Mutations in a minibinder against HypB

The starting design is a 64-residue minibinder against the hydrogenase accessory protein HypB.

Target sequence: MEKTMCNSASHTHDHDHDHDHSHVSVVENIMNQNDLLARHNQKLLDASGIFAINIMASPGAGKTSVILKIIEELSDRYKIAVIEGDTAPVTIDADKIVAAGVPATQINTGGNCHLDAHMMMHGLDALDLKGVDLLIVENVGNLVCPAGVALGTHANVVIASIPEGDDKPYKYPNIYRGIDVILMNKIDLLPYVDFDMDYFVTGLEMLNPGLTSFPVSAKTSEGIDGFAGWLEARILEKRAA

Starting design: RIFNFDKLREEAEEILKENGIKYITITPIVVLTPEEPKIYAYVEDEDGEFYVINLNDKTIRKLQ

Predicted complex (target, then binder):
């Protein structure tokens, strides 16, 4: 028939497509299981009236310092809890958070460079979430690895820093495509480094049009109030829902 | 405060052995408050069942 004759000349019905399809199906199945558990985590957070954020950053970008400034701005009005993921066999960062009066859960990821929805579920089980308004998830200090792994939080926040340079949106685009907020930390260093803000923002807009951004300095507190206001609005929306 | 997560895994392994549980993963979790920390190990066994071990009192509970 016409299809048989075309297929004998047509290599588009090749066996490579079957292999690719089968391989893709396995990958999709794995991500669906994490995504399903992330949806369960989000339903728990919603039922509890909790707004949750997932914070991702490279080491040294100031992730913990930013979190401490958020706590300083909001904790007298809102109950905050923190889940921290870490690969190290020992950890000291949560002590600063607890000293600020906020309960913190530390999850040892056992060599994994990111949290997943299963670990998130365990962190939620371990925490007393009663009365919590804001849950801050401090992901492992890796920017690339956590990208695209759903936890069940409501917003993904990336912390970039001025000393890391302005070209990461062009070199690592997947970091920025699916996030809700970017913090550009360490703006106090702008006079001392070669950083082209227009070039950086152009890259962000190309990848994620209308991405909410806040230039900040955790060192000086500059701009932190803008981000804290954004958080507060979401906390209040969650209460009203 | 400093927690040795390798040591916490070893403690969890001992409790699992005493209970006849063969595990795939152990995830240590420490809850820090101004009071005493709560120290847990979350476990997936070879049958896909989940448990939490309270390492403060060495009890084990099946998660549902």
């Amino acid at each position: 028939m016409e299809k048989t004759m075309c297929n004998s000349a047509s290599h588009t019905h090749d066996h490579d497509h079957d292999h690719d399809h089968s391989h893709v199906s396995v990958v999709e199945n794995i991500m669906n299981q994490n995504d399903l558990l992330a949806r369960h985590n989000q339903k728990l957070l919603d039922a509890s009236g909790i707004f949750a954020i997932n914070i991702m950053a490279s080491p040294g970008a100031g992730k913990t310092s930013v979190i401490l400034k958020i706590i300083e701005e909001l904790s007298d009005r809102y109950k905050i809890a923190v889940i921290e993921g870490d690969t190290a066999p020992v950890t000291i960062d949560a002590d600063k958070i607890v000293a600020a009066g906020v309960p913190a859960t530390q999850i040892n990821t056992g060599g994994n460079c990111h949290l997943d929805a299963h670990m998130m579920m365990h962190g939620l089980d371990a925490l007393d979430l009663k009365g919590v308004d804001l849950l801050i998830v401090e992901n492992v200090g890796n920017l690339v690895c956590p990208a695209g792994v759903a936890l069940g939080t409501h917003a993904n926040v990336v912390i970039a820093s001025i000393p890391e340079g302005d070209d990461k949106p062009y070199k690592y685009p997947n970091i920025y495509r699916g996030i809700d907020v970017i913090l550009m930390n360490k703006i106090d260093l702008l006079p001392y480094v070669d950083f082209d803000m227009d070039y950086f923002v152009t890259g962000l807009e190309m990848l994620n049009p209308g991405l909410t951004s806040f230039p900040v300095s955790a060192k000086t507190s500059e701009g932190i109030d803008g981000f804290a206001g954004w958080l507060e609005a979401r906390i209040l929306e969650k209460r009203a829902a | 405060r400093i927690f040795n997560f390798d040591k916490l895994r070893e403690e969890a392994e001992e409790i699992l052995k005493e209970n006849g549980i063969k595990y795939i993963t152990i995830t240590p979790i420490v809850v820090l408050t101004p009071e005493e920390p709560k120290i847990y190990a979350y476990v997936e066994d070879e049958d896909g069942e989940f448990y939490v071990i309270n390492l403060n009192d060495k009890t084990i509970r099946k998660l549902q």

The binder's first strand pairs with target strand A104–N108 through backbone hydrogen bonds from P28, V30 and L32. Its N-terminal residues lie along target P89–D95, while Y40, Y42, F50 and R61 face the target helix spanning H118–A126. Below, positions up to 64 are the binder's and higher ones the target's. All structures and outcomes come from computation, not experiment. Each mutant is built on and compared with the baseline, the best design so far.

1. T27I is predicted to leave binding about the same. In the first strand, threonine only grazes target I107 and N108. Isoleucine also reaches M119 and H122, but just as lightly, and is not kept.

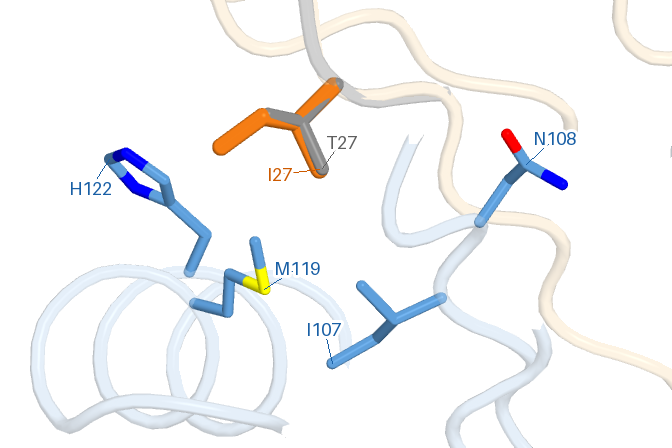
T27I near target I107, N108, M119 and H122, with the old side chain gray, the new one orange and target residues blue. Here and below, any dashes link polar atoms that lie close in one sampled model; the description keeps to bonds found in a majority of the models.

2. I2T/L32Q is predicted to improve binding and becomes the baseline. Q32 keeps the backbone bond to target A104 and trades leucine's packing against A94 and V98 for a hydrogen bond to Q106. In the N-terminal loop, position 2 moves from target V90 and I92 to D93, and binder F3 gains a backbone hydrogen bond to T91. The added polar contacts may explain the gain, though neither mutation is tested alone.

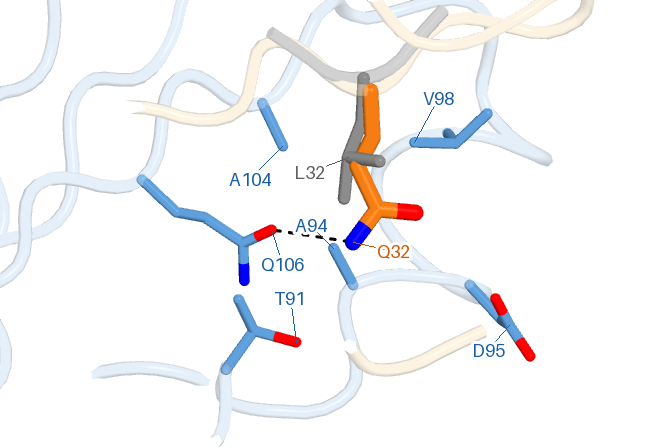
L32Q with target A94, V98, A104 and Q106.

3. F5W makes no appreciable difference to predicted binding, so F5 stays. In the first helix, tryptophan keeps the backbone bond to target P89 and the packing against P89–T91, Q106 and N108, adding I107. The site seems to accept a larger ring without rewarding it.

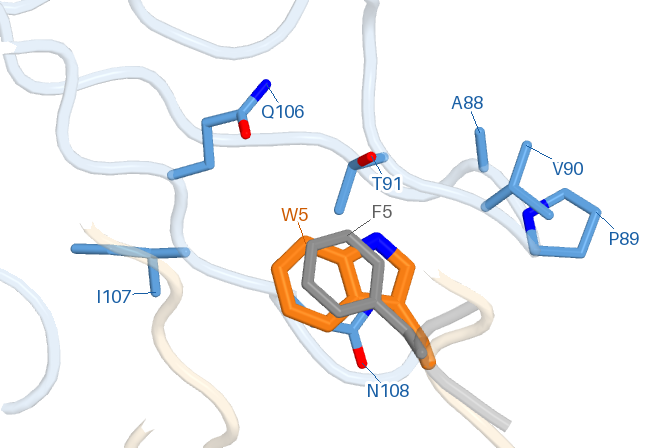
F5W among target A88–T91 and Q106–N108.

4. V30A/F50S is predicted to impair binding greatly. A30 loses the strand-pairing bond to target Q106, and S50, in the third strand, gives up the packing on H118. The N-terminal loop also loses bonds to target T91. Alanine favors strands less than valine and serine has little reach, so either could contribute.

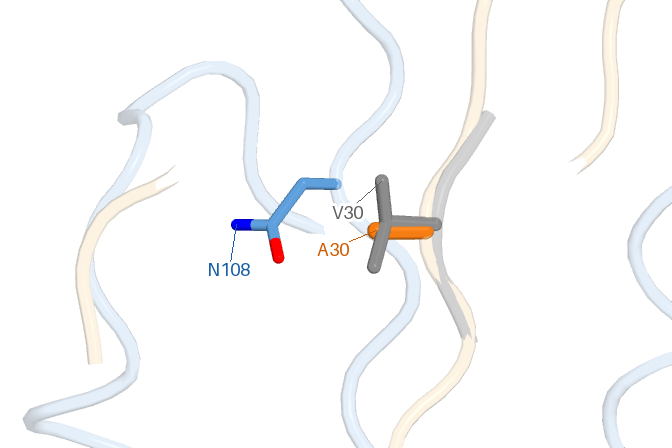
V30A near target N108, with the old binder laid onto the new pose.

5. F3L/Y40F is predicted to impair binding. L3 retains the backbone bonds to target T91 but no longer packs against it, and neighboring R1 and T2 lose contacts with D95 and D93. In the second strand, F40 rests on target A126 as tyrosine did. The contacts point to the loop, without excluding a cost from the missing hydroxyl.

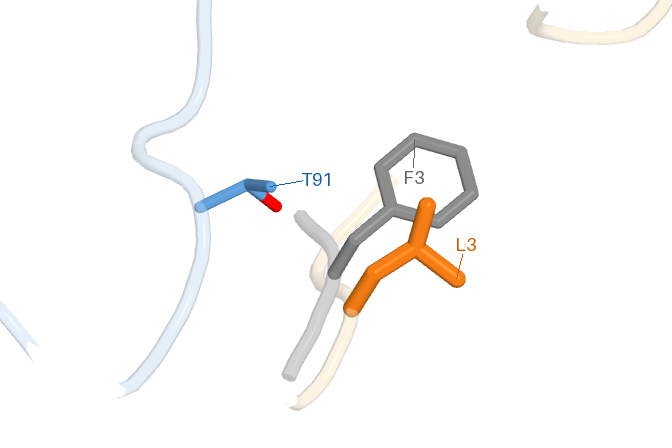
F3L beside target T91.

6. F50E is predicted to improve binding and is carried forward. Phenylalanine simply lay against target H118, whereas glutamate keeps that contact and hydrogen bonds to both H118 and H122. A carboxylate can accept hydrogen bonds from histidine, which probably makes it the better partner for this helix face.

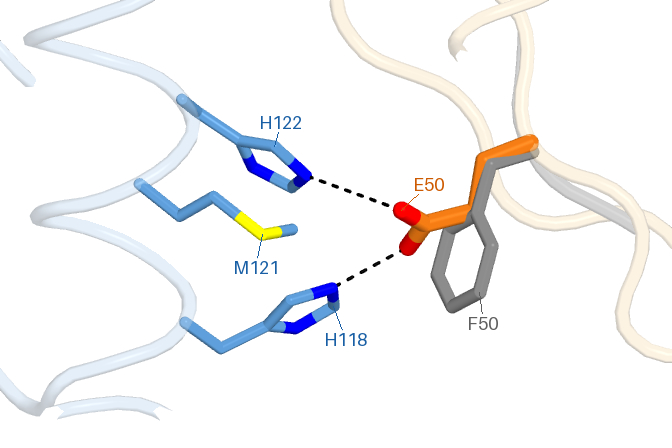
F50E with target H118, M121 and H122.

7. With T2W/V30H, predicted binding is severely impaired. W2 packs along target V90–I92 and leaves D93, where R1 now forms a salt bridge, while backbone bonds from R1 to D95 and F3 to T91 disappear. H30 keeps the strand pairing and adds a hydrogen bond to target Q106. The new contacts apparently cannot offset a rearranged loop, the loss of valine, or both.

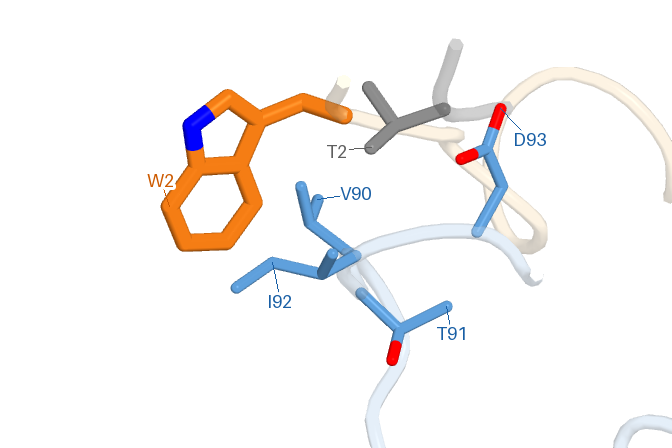
T2W along target V90, T91, I92 and D93.

8. P28S/V30T is predicted to impair binding sharply. S28 abandons target N108 for a hydrogen bond to H122, and T30 packs on I107 instead of pairing with Q106. Binder I29 and V31 take over the backbone bonds to N108 and Q106, suggesting that the strand slips by one residue into a poorer register.

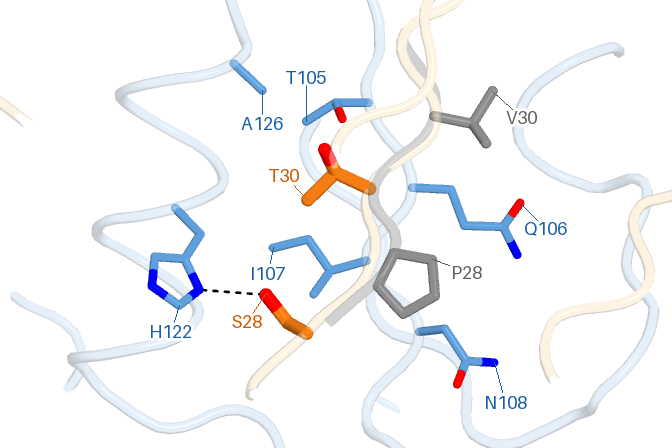
P28S and V30T with target T105–N108, H122 and A126.

9. R1S/P28L is predicted to impair binding. S1 holds the backbone bond to target D95 but drops the one to D93. L28 still pairs with target N108 but lacks proline's packing there. Binder T2 and F3 also lose contacts, so a looser N-terminal loop may contribute.

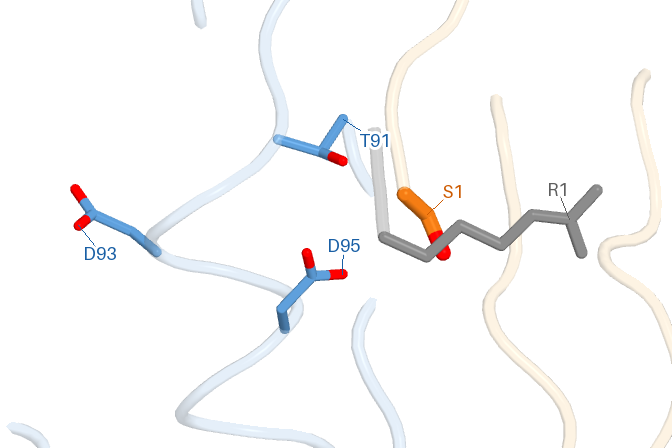
R1S near target T91, D93 and D95.

10. P28L alone also impairs predicted binding. Again the backbone bond to target N108 survives without the packing, and the N-terminal loop loses contacts with T91 and D93 even with R1 present. Proline's rigid ring may both fit against N108 and help position the binder.

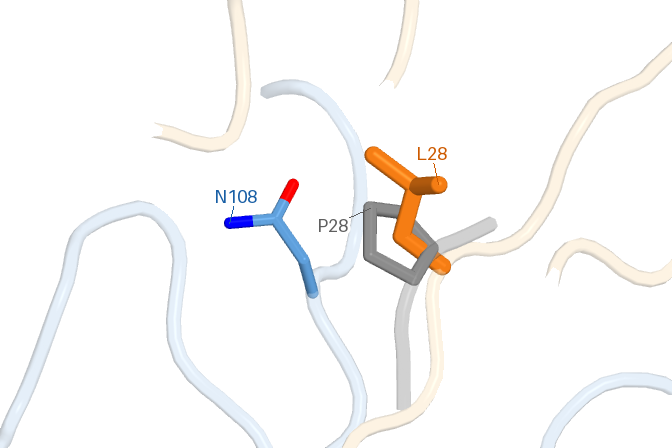
P28L beside target N108.

11. T27K is predicted to impair binding greatly, although the mutant cannot be placed reliably on the target. Threonine made only glancing contact with target I107 and N108, and isoleucine was tolerated. Lysine's length or charge may be responsible, but no dependable contacts show this.

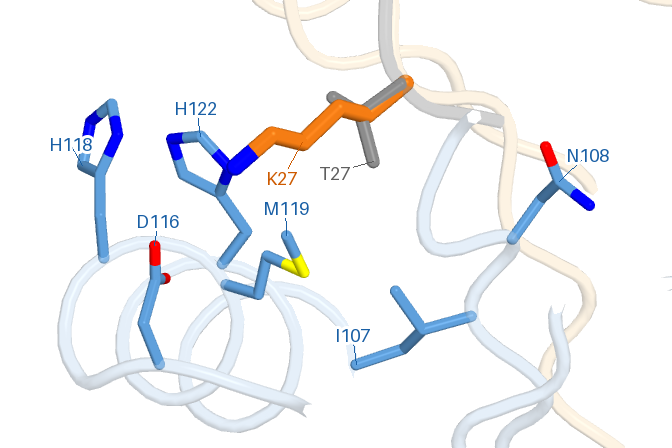
T27K laid onto the baseline pose, near target I107, N108, D116, H118, M119 and H122.

12. For V30L, the prediction is impaired binding. Leucine preserves the backbone bond to target Q106 and adds packing there, yet R1 and T2 lose contacts with D93, and T2 with T91. The larger side chain may nudge the N-terminal loop out of place.

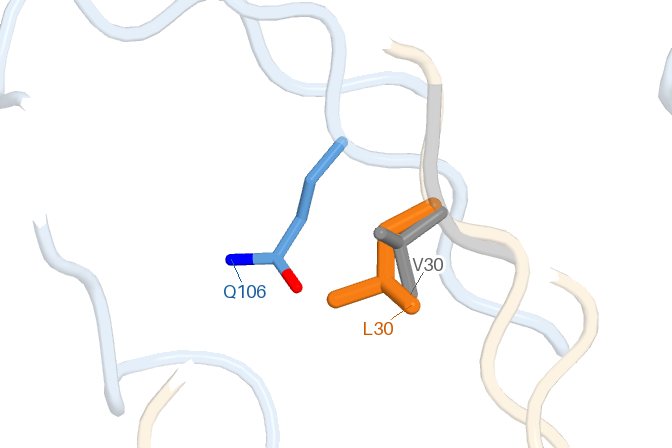
V30L beside target Q106.

13. V31A/E50R is predicted to impair binding markedly, and the binder shifts. In the first strand, alanine loses most of valine's packing on target T105 and A126. R50 merely brushes H118 and M121, without glutamate's bonds to the histidines. Lost packing and reversed charge are both plausible causes.

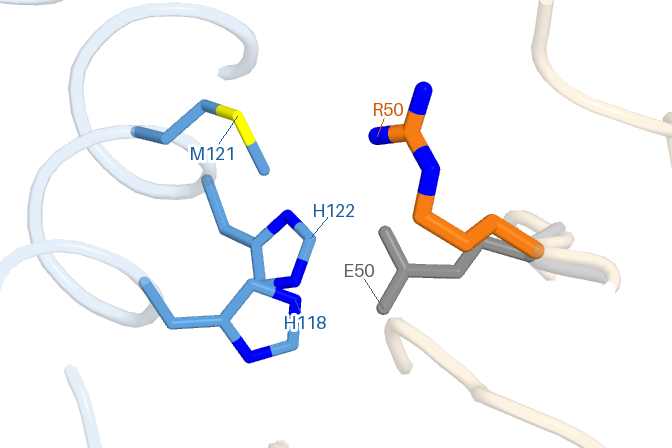
E50R with target H118, M121 and H122.

14. N4L/Y40F brings a large predicted impairment. Loop residue N4 lightly touched target P89 and V90, while leucine finds no stable partner; F40 still packs on A126. R1 loses its backbone bonds to target D93 and D95. The local changes hardly explain so large an effect, and although both mutants containing Y40F fare poorly, it is not tested alone.

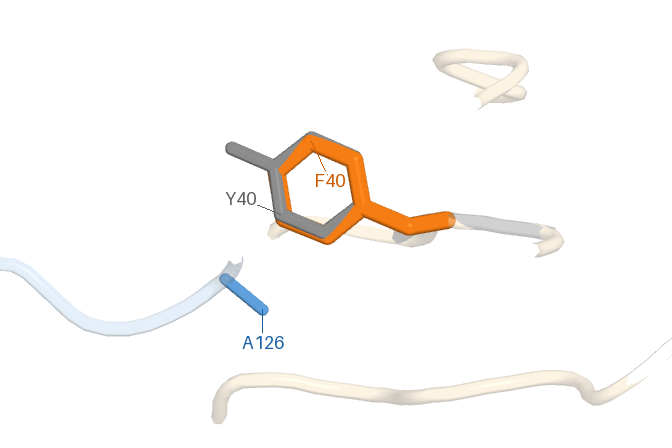
Y40F beside target A126.

15. F5I/V30L is predicted to impair binding. Both positions keep their backbone bonds, but I5 no longer reaches target Q106 and I107 as the aromatic ring did. Since V30L is unfavorable by itself, the cost of F5I is uncertain.

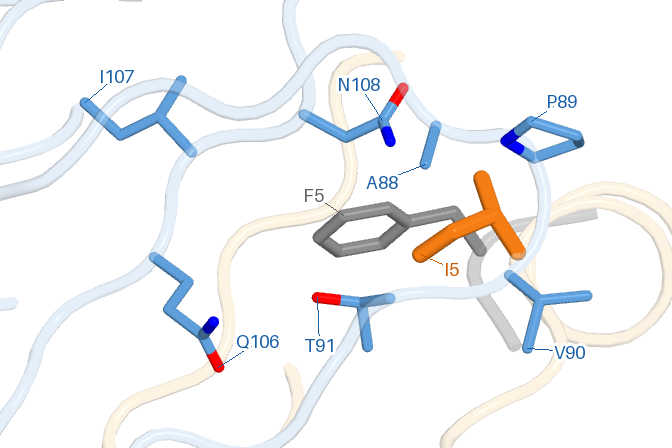
F5I among target A88–T91 and Q106–N108.

16. P34K/L63K is predicted to improve binding, and both loop mutations are kept. K63 stays against target D125 and adds a hydrogen bond to H122, which E50 relinquishes. K34 only skims target V98, where proline packed, but neighboring T33 gains contact with P103. The gain could come from lysine suiting the polar helix face, a more flexible loop at 34, or both.

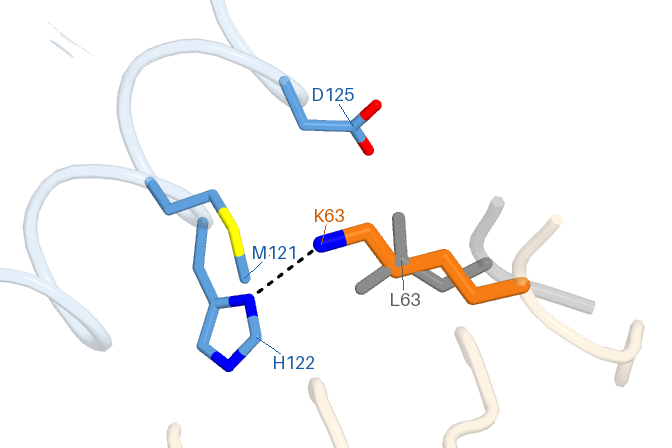
L63K with target M121, H122 and D125.

The best design is mutant 16, which carries I2T/L32Q/P34K/F50E/L63K. It is predicted to bind far better than the start, with a confidently modelled interface.

Final design: RTFNFDKLREEAEEILKENGIKYITITPIVVQTKEEPKIYAYVEDEDGEEYVINLNDKTIRKKQ

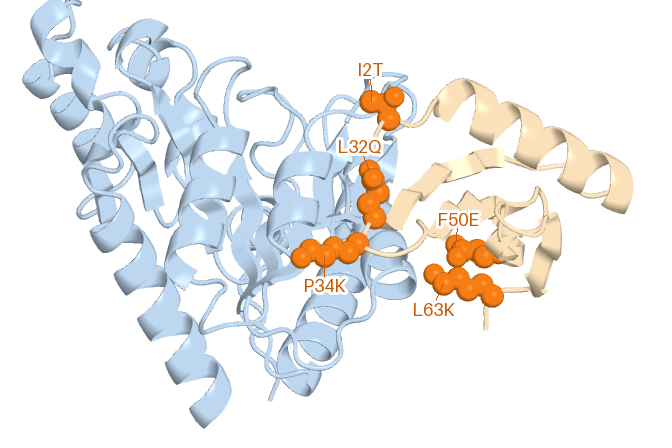
The final complex, with the target pale blue, the binder pale orange and side chains that differ from the start as orange spheres.

The predictions favor a binder that pairs in register with target A104, Q106 and N108 through positions 32, 30 and 28. Proline suits 28 and valine suits 30, where every mutant carrying a replacement fares worse. V31 supplies nonpolar packing, and Q32, introduced with T2, adds a hydrogen bond to Q106.

On one side of this strand, the favored designs hold the N-terminal backbone against target P89, T91 and D95, with an aromatic ring at position 5. On the other, they offer polar partners to the target helix: E50 for H118, K63 for H122, and Y42 and R61 for D125. Only F50E is isolated as a gain, and Y42 and R61 are never varied.

The predictions argue against lysine at 27, leucine at 28 or 30, and changes that loosen the N-terminal loop. Serine or arginine at 50, alanine at 31 and phenylalanine at 40 also look unfavorable, though that evidence comes only from double mutants.